# Mutating a minibinder against Tenacibaculum GldH

The target was the gliding motility-associated lipoprotein GldH from Tenacibaculum.

Target sequence: MKYLYIILIFFISCGTNKDIRITSKPSEDSEVIAWYDNESKKIWAISLPFDLNIKSSGNKFLYHFQYKYKKSDEGAVIKMYFINNEKLMRLENYKKRKFSNQKNKSFLFYTKHLIIDEDESKKMLSKIDTTSIKTDSLFVGNFYSFSRKFPKITKNLIDGDTLYLRFKEIEGVNKERIKVPIKY

Starting binder sequence: NVKEYFIKELLKLLKKLIELMKFMSSADDDGDDDDDEEYIKFMMETIINELKFLRREFKVLKKN

Structure prediction before any mutation:
Amino acid sequence: MKYLYIILIFFISCGTNKDIRITSKPSEDSEVIAWYDNESKKIWAISLPFDLNIKSSGNKFLYHFQYKYKKSDEGAVIKMYFINNEKLMRLENYKKRKFSNQKNKSFLFYTKHLIIDEDESKKMLSKIDTTSIKTDSLFVGNFYSFSRKFPKITKNLIDGDTLYLRFKEIEGVNKERIKVPIKY
Amino acid sequence: NVKEYFIKELLKLLKKLIELMKFMSSADDDGDDDDDEEYIKFMMETIINELKFLRREFKVLKKN
């Protein structure tokens, strides 16, 4: 009986070491954006949507995020949105935010990948309806539909990419950086 | 329109830079100096990364 309490104390201590849990997956409800240039008639960029869910204690908040391509040492530009009551609020790294005490927070982010290879643009255009283009962007199905049509392109765009998230205690000094590999 | 896109994005970057300059001029306040330096670092990194990415976007669009 006495040794059982010692074992339980060790298990409880190990459990408290995981106070930030992150899941990232391609979005089912948001569409891939193909950025189209009407002058050249080419797709020049692809934005891929991801759901990000963060479970943490209420005393921690996300204050910085950075996306890095495997193919480049330079950071990417992503658009990050906090989802509150089914509404999107754009987040930016350099702006102060009012933080929620919620322990379960949902985010949507869009990557942006430049399409330099003309053959990739041609391949995508051969399968995307461009007859009604009136804007600089096309909605081309959700991530899973896009990845089934263009599996090699999808892999080349995101394989090895990483999202870095930085958390800070509201009433403390602890800071934490978490790496989130991008997978599908 | 490509011109409108780049003008809009440049204006956004200018606003971010102005915001950083305002913060740096008020950094003499007795606050948490370590947090202020980290904030400045991340704001600078964000602006630089966005400018570099906008430059790469410009290169891709001008070649097309």
């Amino acid at each position: 009986m006495k040794y059982l309490y010692i074992i339980l104390i060790f298990f409880i201590s190990c459990g408290t070491n995981k106070d930030i849990r992150i899941t990232s997956k391609p979005s089912e409800d948001s569409e891939v954006i193909a950025w189209y240039d009407n002058e050249s008639k080419k797709i020049w960029a692809i934005s891929l949507p991801f759901d990000l869910n963060i479970k943490s204690s209420g005393n921690k908040f996300l204050y910085h995020f950075q996306y890095k391509y495997k193919k480049s040492d330079e950071g990417a530009v992503i658009k990050m949105y906090f989802i509150n009551n089914e509404k999107l609020m754009r987040l930016e790294n350099y702006k102060k935010r009012k933080f929620s005490n919620q322990k379960n927070k949902s985010f949507l982010f869009y990557t942006k990948h430049l399409i330099i290879d003309e053959d990739e643009s041609k391949k995508m255009l051969s399968k995307i309806d461009t007859t009604s283009i009136k804007t600089d962007s096309l909605f081309v199905g959700n991530f899973y539909s896009f990845s089934r049509k263009f599996p090699k392109i999808t892999k080349n765009l995101i394989d090895g990419d990483t999202l870095y998230l930085r958390f800070k205690e509201i009433e403390g000094v602890n800071k934490e950086r978490i790496k989130v590999p991008i997978k599908y | 329109n490509v011109k409108e896109y780049f003008i809009k994005e440049l204006l956004k970057l200018l606003k971010k830079l102005i915001e950083l300059m305002k913060f740096m001029s008020s950094a003499d306040d007795d606050g948490d100096d370590d947090d202020d330096e980290e904030y400045i670092k991340f704001m600078m990194e964000t602006i630089i990364n966005e400018l570099k990415f906008l430059r790469r976007e410009f290169k891709v669009l001008k070649k097309n």

All structures and binding effects below were computed, so however plausible, they remain unmeasured predictions.

## 1. N1S and L61V

Binder N1 only grazed target D136, while L61, near the end of helix 2, lay against target D37 and W44. The mutant was predicted to bind more tightly than the starting design and became the baseline. S1 made a backbone hydrogen bond to D136, V61 kept the W44 contact, and binder V2 now met D37. The shorter valine may have let the helix ends settle against the target, though either mutation could have been responsible.

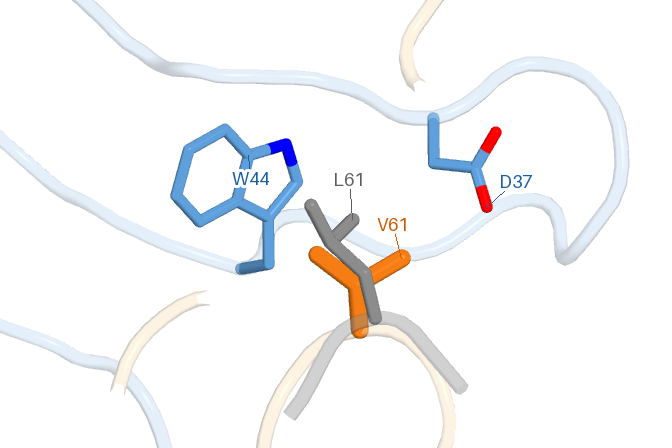
L61V beside target D37 and W44, with the old side chain gray, the new one orange and target residues blue. Here and below, any dashes link polar atoms that lie close in one sampled model; the text follows the consensus of the predictions, so the two can differ.

## 2. Y5F and E57D

Binder Y5 and E57 both rested on target W44 and engaged target K112, through a hydrogen bond and a salt bridge respectively. Predicted affinity decreased sharply, and the mutant could not be placed reliably on the target. Phenylalanine lacks the hydroxyl and aspartate has a shorter reach, so the pair may have weakened both links to K112 at once.

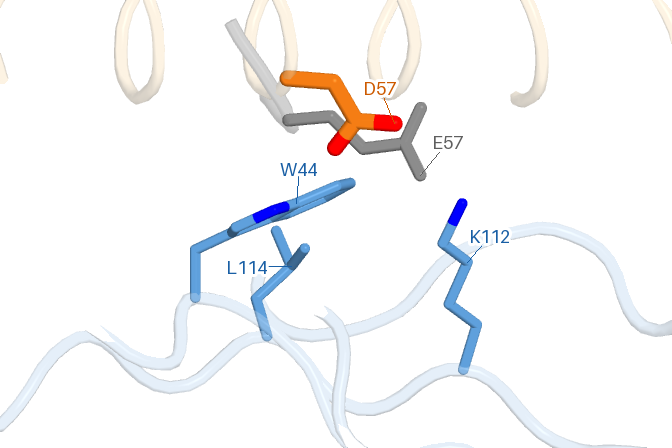
E57D with target W44, K112 and L114.

## 3. K16N and F53Y

Binder K16 formed a salt bridge with target E92, and F53 nestled among target Y69, A76, V77, K112 and L114. This mutant was a much poorer predicted binder. N16 gave up the bridge and touched target Y94. Y53 hydrogen-bonded to the K112 backbone but left A76 and V77. The new bond perhaps failed to repay the cost of a hydroxyl in a largely nonpolar pocket, and the missing bridge may also have mattered.

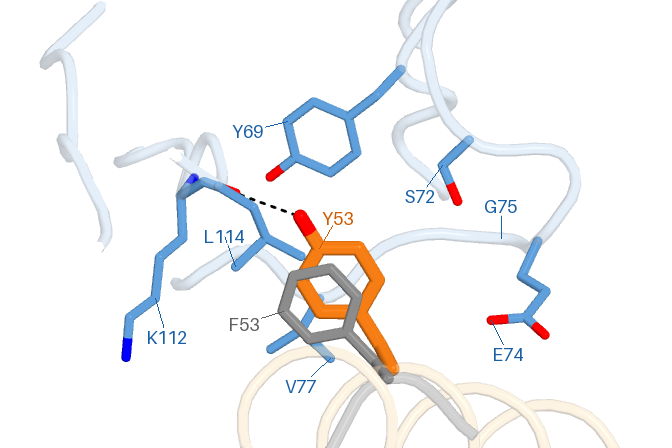
F53Y among target residues including Y69, V77, K112 and L114.

## 4. V60W and K63E

Binder V60 sat against target W44 and L114, whereas K63 only brushed target I116. The result was a large predicted loss, with no trustworthy binding geometry. Tryptophan may have been too bulky for the space valine filled, although the charge reversal was not tested separately.

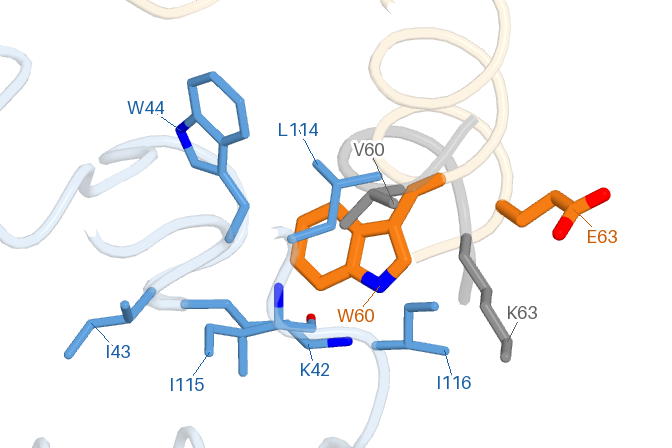
V60W and K63E near target W44, L114 and I116.

## 5. K16E and E38T

Both original residues made salt bridges: binder K16 with target E92, and binder E38 with target K168 and K175. The mutant was predicted to bind more weakly. E16 moved against target Y94, while T38 touched target Y63 and hydrogen-bonded to K175. Losing the charge pairs probably outweighed these contacts and a new bridge from binder E9 to target K79.

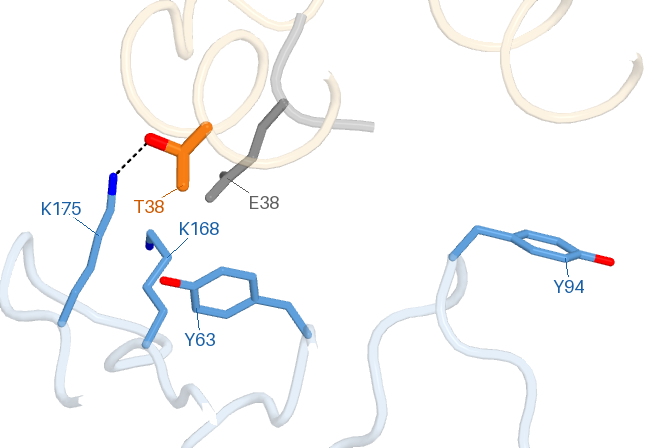
E38T with target Y63, Y94, K168 and K175.

## 6. F42W and N64R

Binder F42 leaned on target Y94, and the terminal N64 made glancing contact with target K42 and E118. Predicted affinity was essentially unchanged, so the baseline stayed. W42 lay against target Y63, H64 and R166, while binder K16, M43 and T46 picked up Y94. R64 remained peripheral. The site apparently had room for a larger ring, with no net benefit in this pairing.

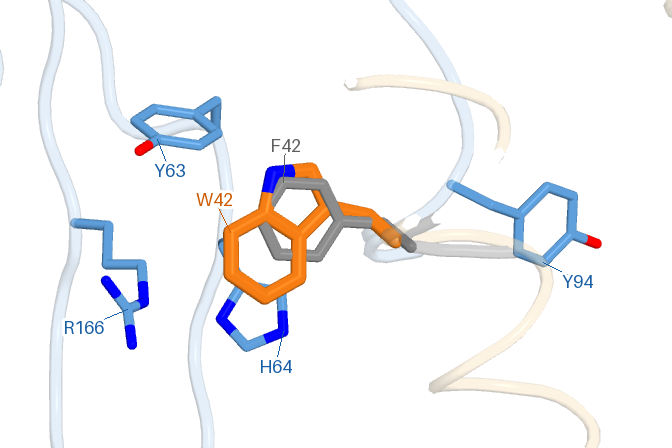
F42W with target Y63, H64, Y94 and R166.

## 7. M21E and E50Q

Binder M21 had no consistent contact with the target, and E50 touched target V77. Together the mutations were predicted to impair binding. Q50 still touched V77 and E21 stayed off the interface, but binder F53 lost its V77 contact. These small shifts offered little explanation. A charge at position 21 might have disturbed the binder's own helix packing.

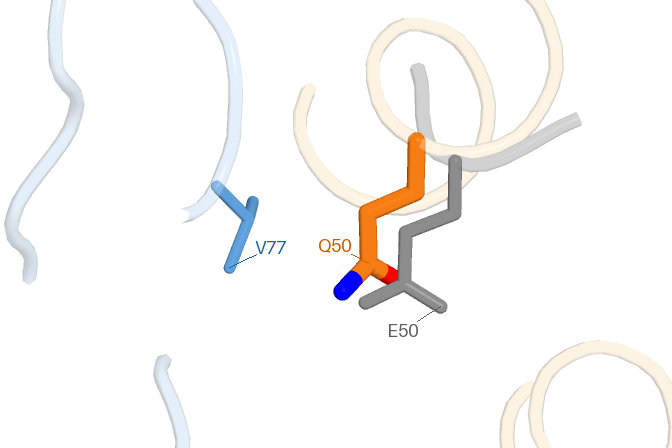
E50Q next to target V77.

## 8. F42Y and T46Y

Binder F42 contacted target Y94, and T46, one turn along helix 2, skimmed target N93. Predicted affinity decreased. Y42 turned to target Y63, H64 and R166, while Y46 reached target V77 and binder F53 lost contact with it. Since W42 had made the same switch without a net penalty, crowding by Y46 was a plausible cause, though the Y42 hydroxyl could not be excluded.

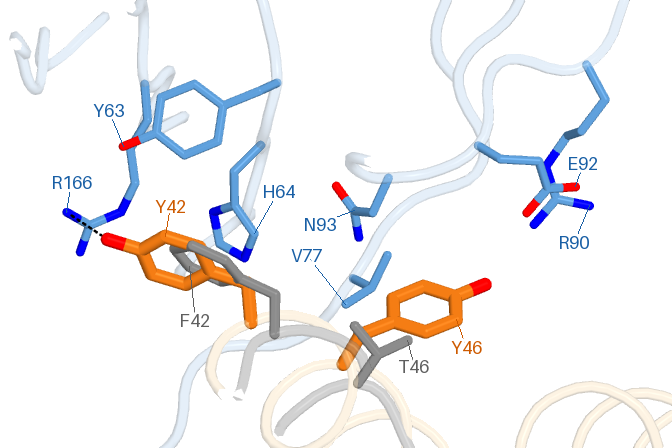
F42Y and T46Y with target residues including Y63, H64, V77, N93 and R166.

## 9. Y5R and E38F

Binder Y5 lay on target W44 and hydrogen-bonded to target K112, while E38 paired with target K168 and K175. The mutant was predicted to bind far more weakly. R5 touched target W35 and bridged to target D136, but also came near the positive target K79. F38 rested against target Y63 and K175 with no charge to offer. The new contacts seemed poor substitutes for interactions lost at two separate patches.

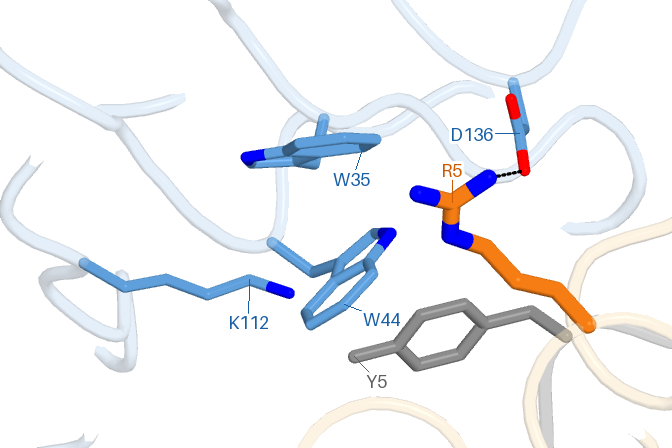
Y5R with target W35, W44, K112 and D136.

## 10. Y5Q and D34P

Binder Y5 linked helix 1 to target W44 and K112, whereas D34, early in helix 2, had no lasting target contact. A large predicted loss followed, and the binder's position became uncertain. Glutamine can hydrogen-bond but offers W44 no aromatic ring, and proline may also have distorted the start of the helix.

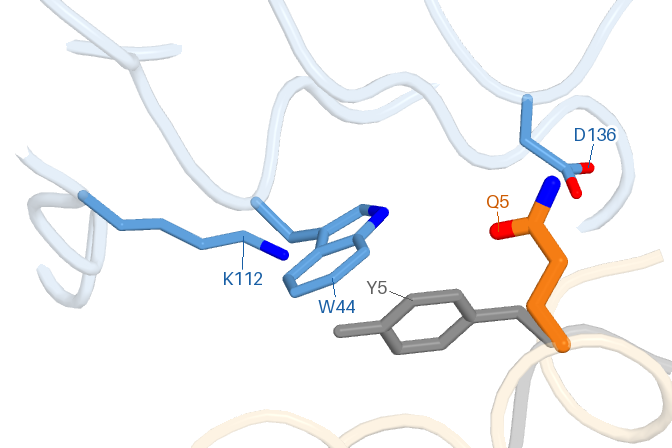
Y5Q laid onto the baseline pose, with target W44, K112 and D136.

## 11. V2A and N64S

Binder V2 touched target D37, and N64 sat at the fringe of target K42 and E118. The mutant was predicted to bind about as tightly as the baseline, which was kept. A2 retained D37 and S64 settled against K42. Binder K3 gained a salt bridge to target E39, while binder E38 lost its bridge to target K168. Both ends of the chain appeared to tolerate smaller side chains.

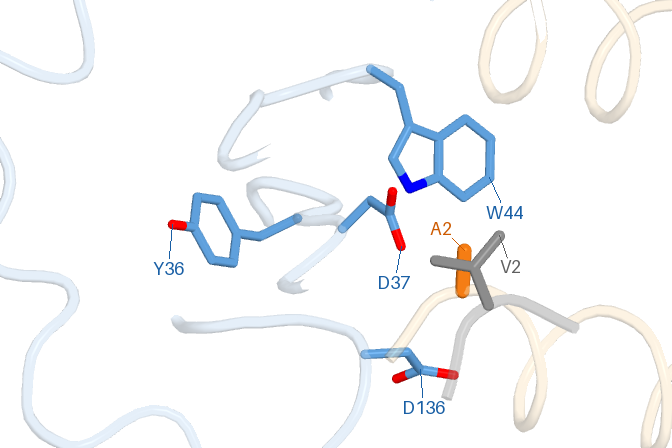
V2A with target Y36, D37, W44 and D136.

## 12. Y5E and F42Y

The two aromatic residues served different patches, binder Y5 at target W44 and K112, and binder F42 at target Y94. Predicted affinity fell steeply, and no dependable complex emerged. F42Y had also been present in the milder loss of mutant 8, which pointed toward Y5E without isolating it. Glutamate could in principle pair with K112, but would not replace the ring against W44.

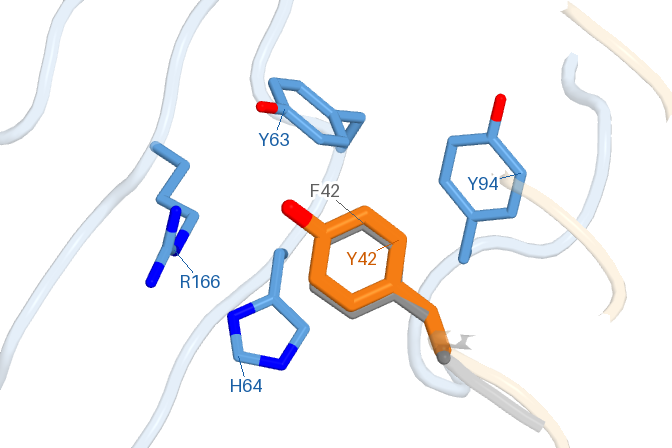
F42Y laid onto the baseline pose, with target Y63, H64, Y94 and R166.

## 13. S1D and E57Y

Binder S1 made a backbone hydrogen bond to target D136, and E57 combined contact with target W44 and a salt bridge to target K112. This was a poorer predicted binder, and its pose shifted. D1 placed a negative charge near D136, and Y57 only grazed target L114. The bridge from binder K16 to target E92 also disappeared. Charge repulsion and the missing K112 bridge could each have unsettled the interface.

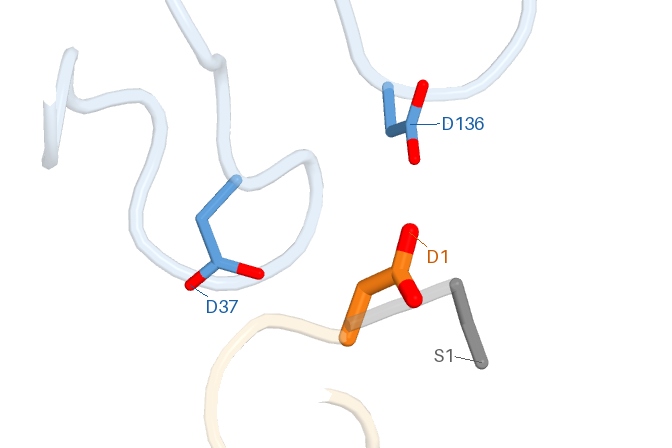
S1D near target D37 and D136.

## 14. E19V and F42L

In the baseline, binder E19 made no persistent target contact, and F42 rested on target Y94. The pair was predicted to improve binding, and this mutant became the baseline. L42 touched target Y63, H64 and Y94 together, whereas the aromatic residues modelled here had reached either Y94 or the Y63 side. Binder D35 gained a salt bridge to target K96, although binder K12 and K16 came close to the like charges of target K79 and R90. A better fit by the flexible leucine seemed likely, but V19, still off the interface, may have helped indirectly.

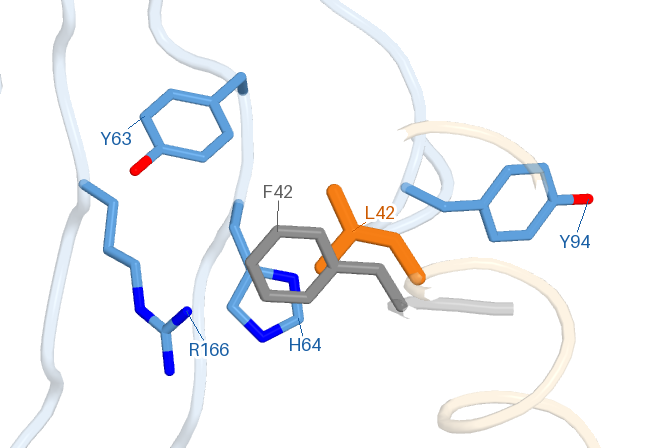
F42L with target Y63, H64, Y94 and R166.

## 15. M43F and N49S

Binder M43 lay against target Y94, while N49 touched target G75 and hydrogen-bonded to the backbone of target A76. Predicted affinity decreased relative to the new baseline. F43 kept the Y94 contact, but binder L42 lost it, and S49 made only a faint contact with G75. Serine was probably too short to reach the backbone, and the new ring may have crowded L42.

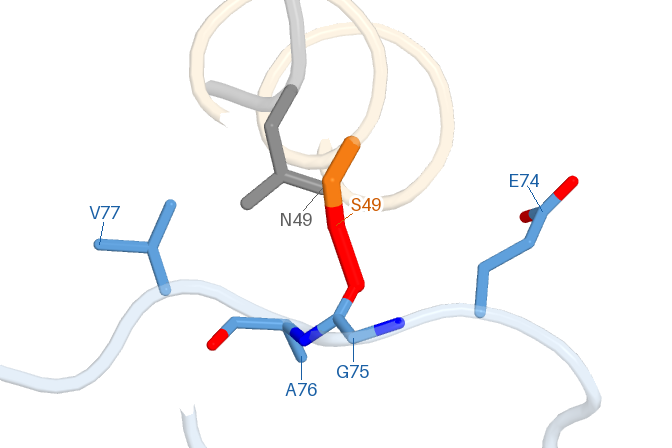
N49S beside target E74, G75, A76 and V77.

## 16. Y39E and T46D

Binder Y39 and T46 both touched target Y94, and T46 also contacted and hydrogen-bonded to target N93. The outcome was a predicted loss. E39 stayed on Y94 and bridged to target K168, while D46 exchanged N93 for hydrogen bonds to target H64 and Y94. These added polar contacts may not have covered the cost of stripping water from two carboxylates and removing an aromatic ring.

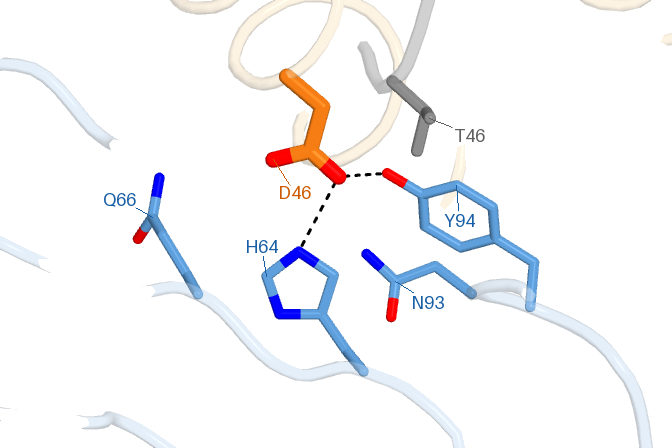
T46D with target H64, Q66, N93 and Y94.

## What the predictions favored

The best design was mutant 14, carrying N1S, E19V, F42L and L61V. It was predicted to bind far more tightly than the starting design, with a confidently modelled interface.

Final binder sequence: SVKEYFIKELLKLLKKLIVLMKFMSSADDDGDDDDDEEYIKLMMETIINELKFLRREFKVVKKN

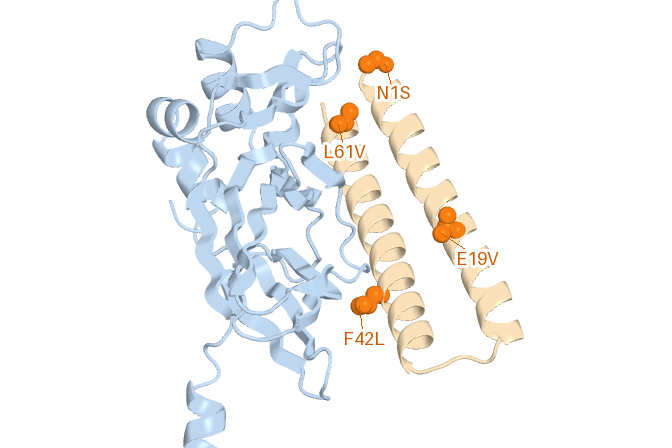
The final complex, with the target pale blue, the binder pale orange and side chains that differ from the start as orange spheres.

Because mutations always came in pairs, each positional preference remained an inference. Around target W44, K112 and L114, the predictions favored binder Y5 for its ring and hydroxyl, E57 for its long acidic side chain, and compact valines at 60 and 61. Every mutant that replaced Y5 suffered a large predicted loss. Nearby, they favored nonpolar F53 against target Y69, V77 and L114, with binder N49 bonding to the target A76 backbone.

At target Y63, H64 and Y94, the preferred arrangement was leucine at binder position 42, flanked by Y39, M43 and T46. Charge pairs completed the interface: binder E38 with target K168 and K175, binder D35 with target K96 and K168, and binder K16 with target E92. Binder positions 2 and 64 appeared tolerant.

The predictions argued against added bulk at binder positions 43, 46 and 60, a hydroxyl at 53, shorter side chains at 49 and 57, and acids at 1, 39 and 46. They also disfavored giving up the charges at 16, 38 and 57, even when the replacement found contacts of its own.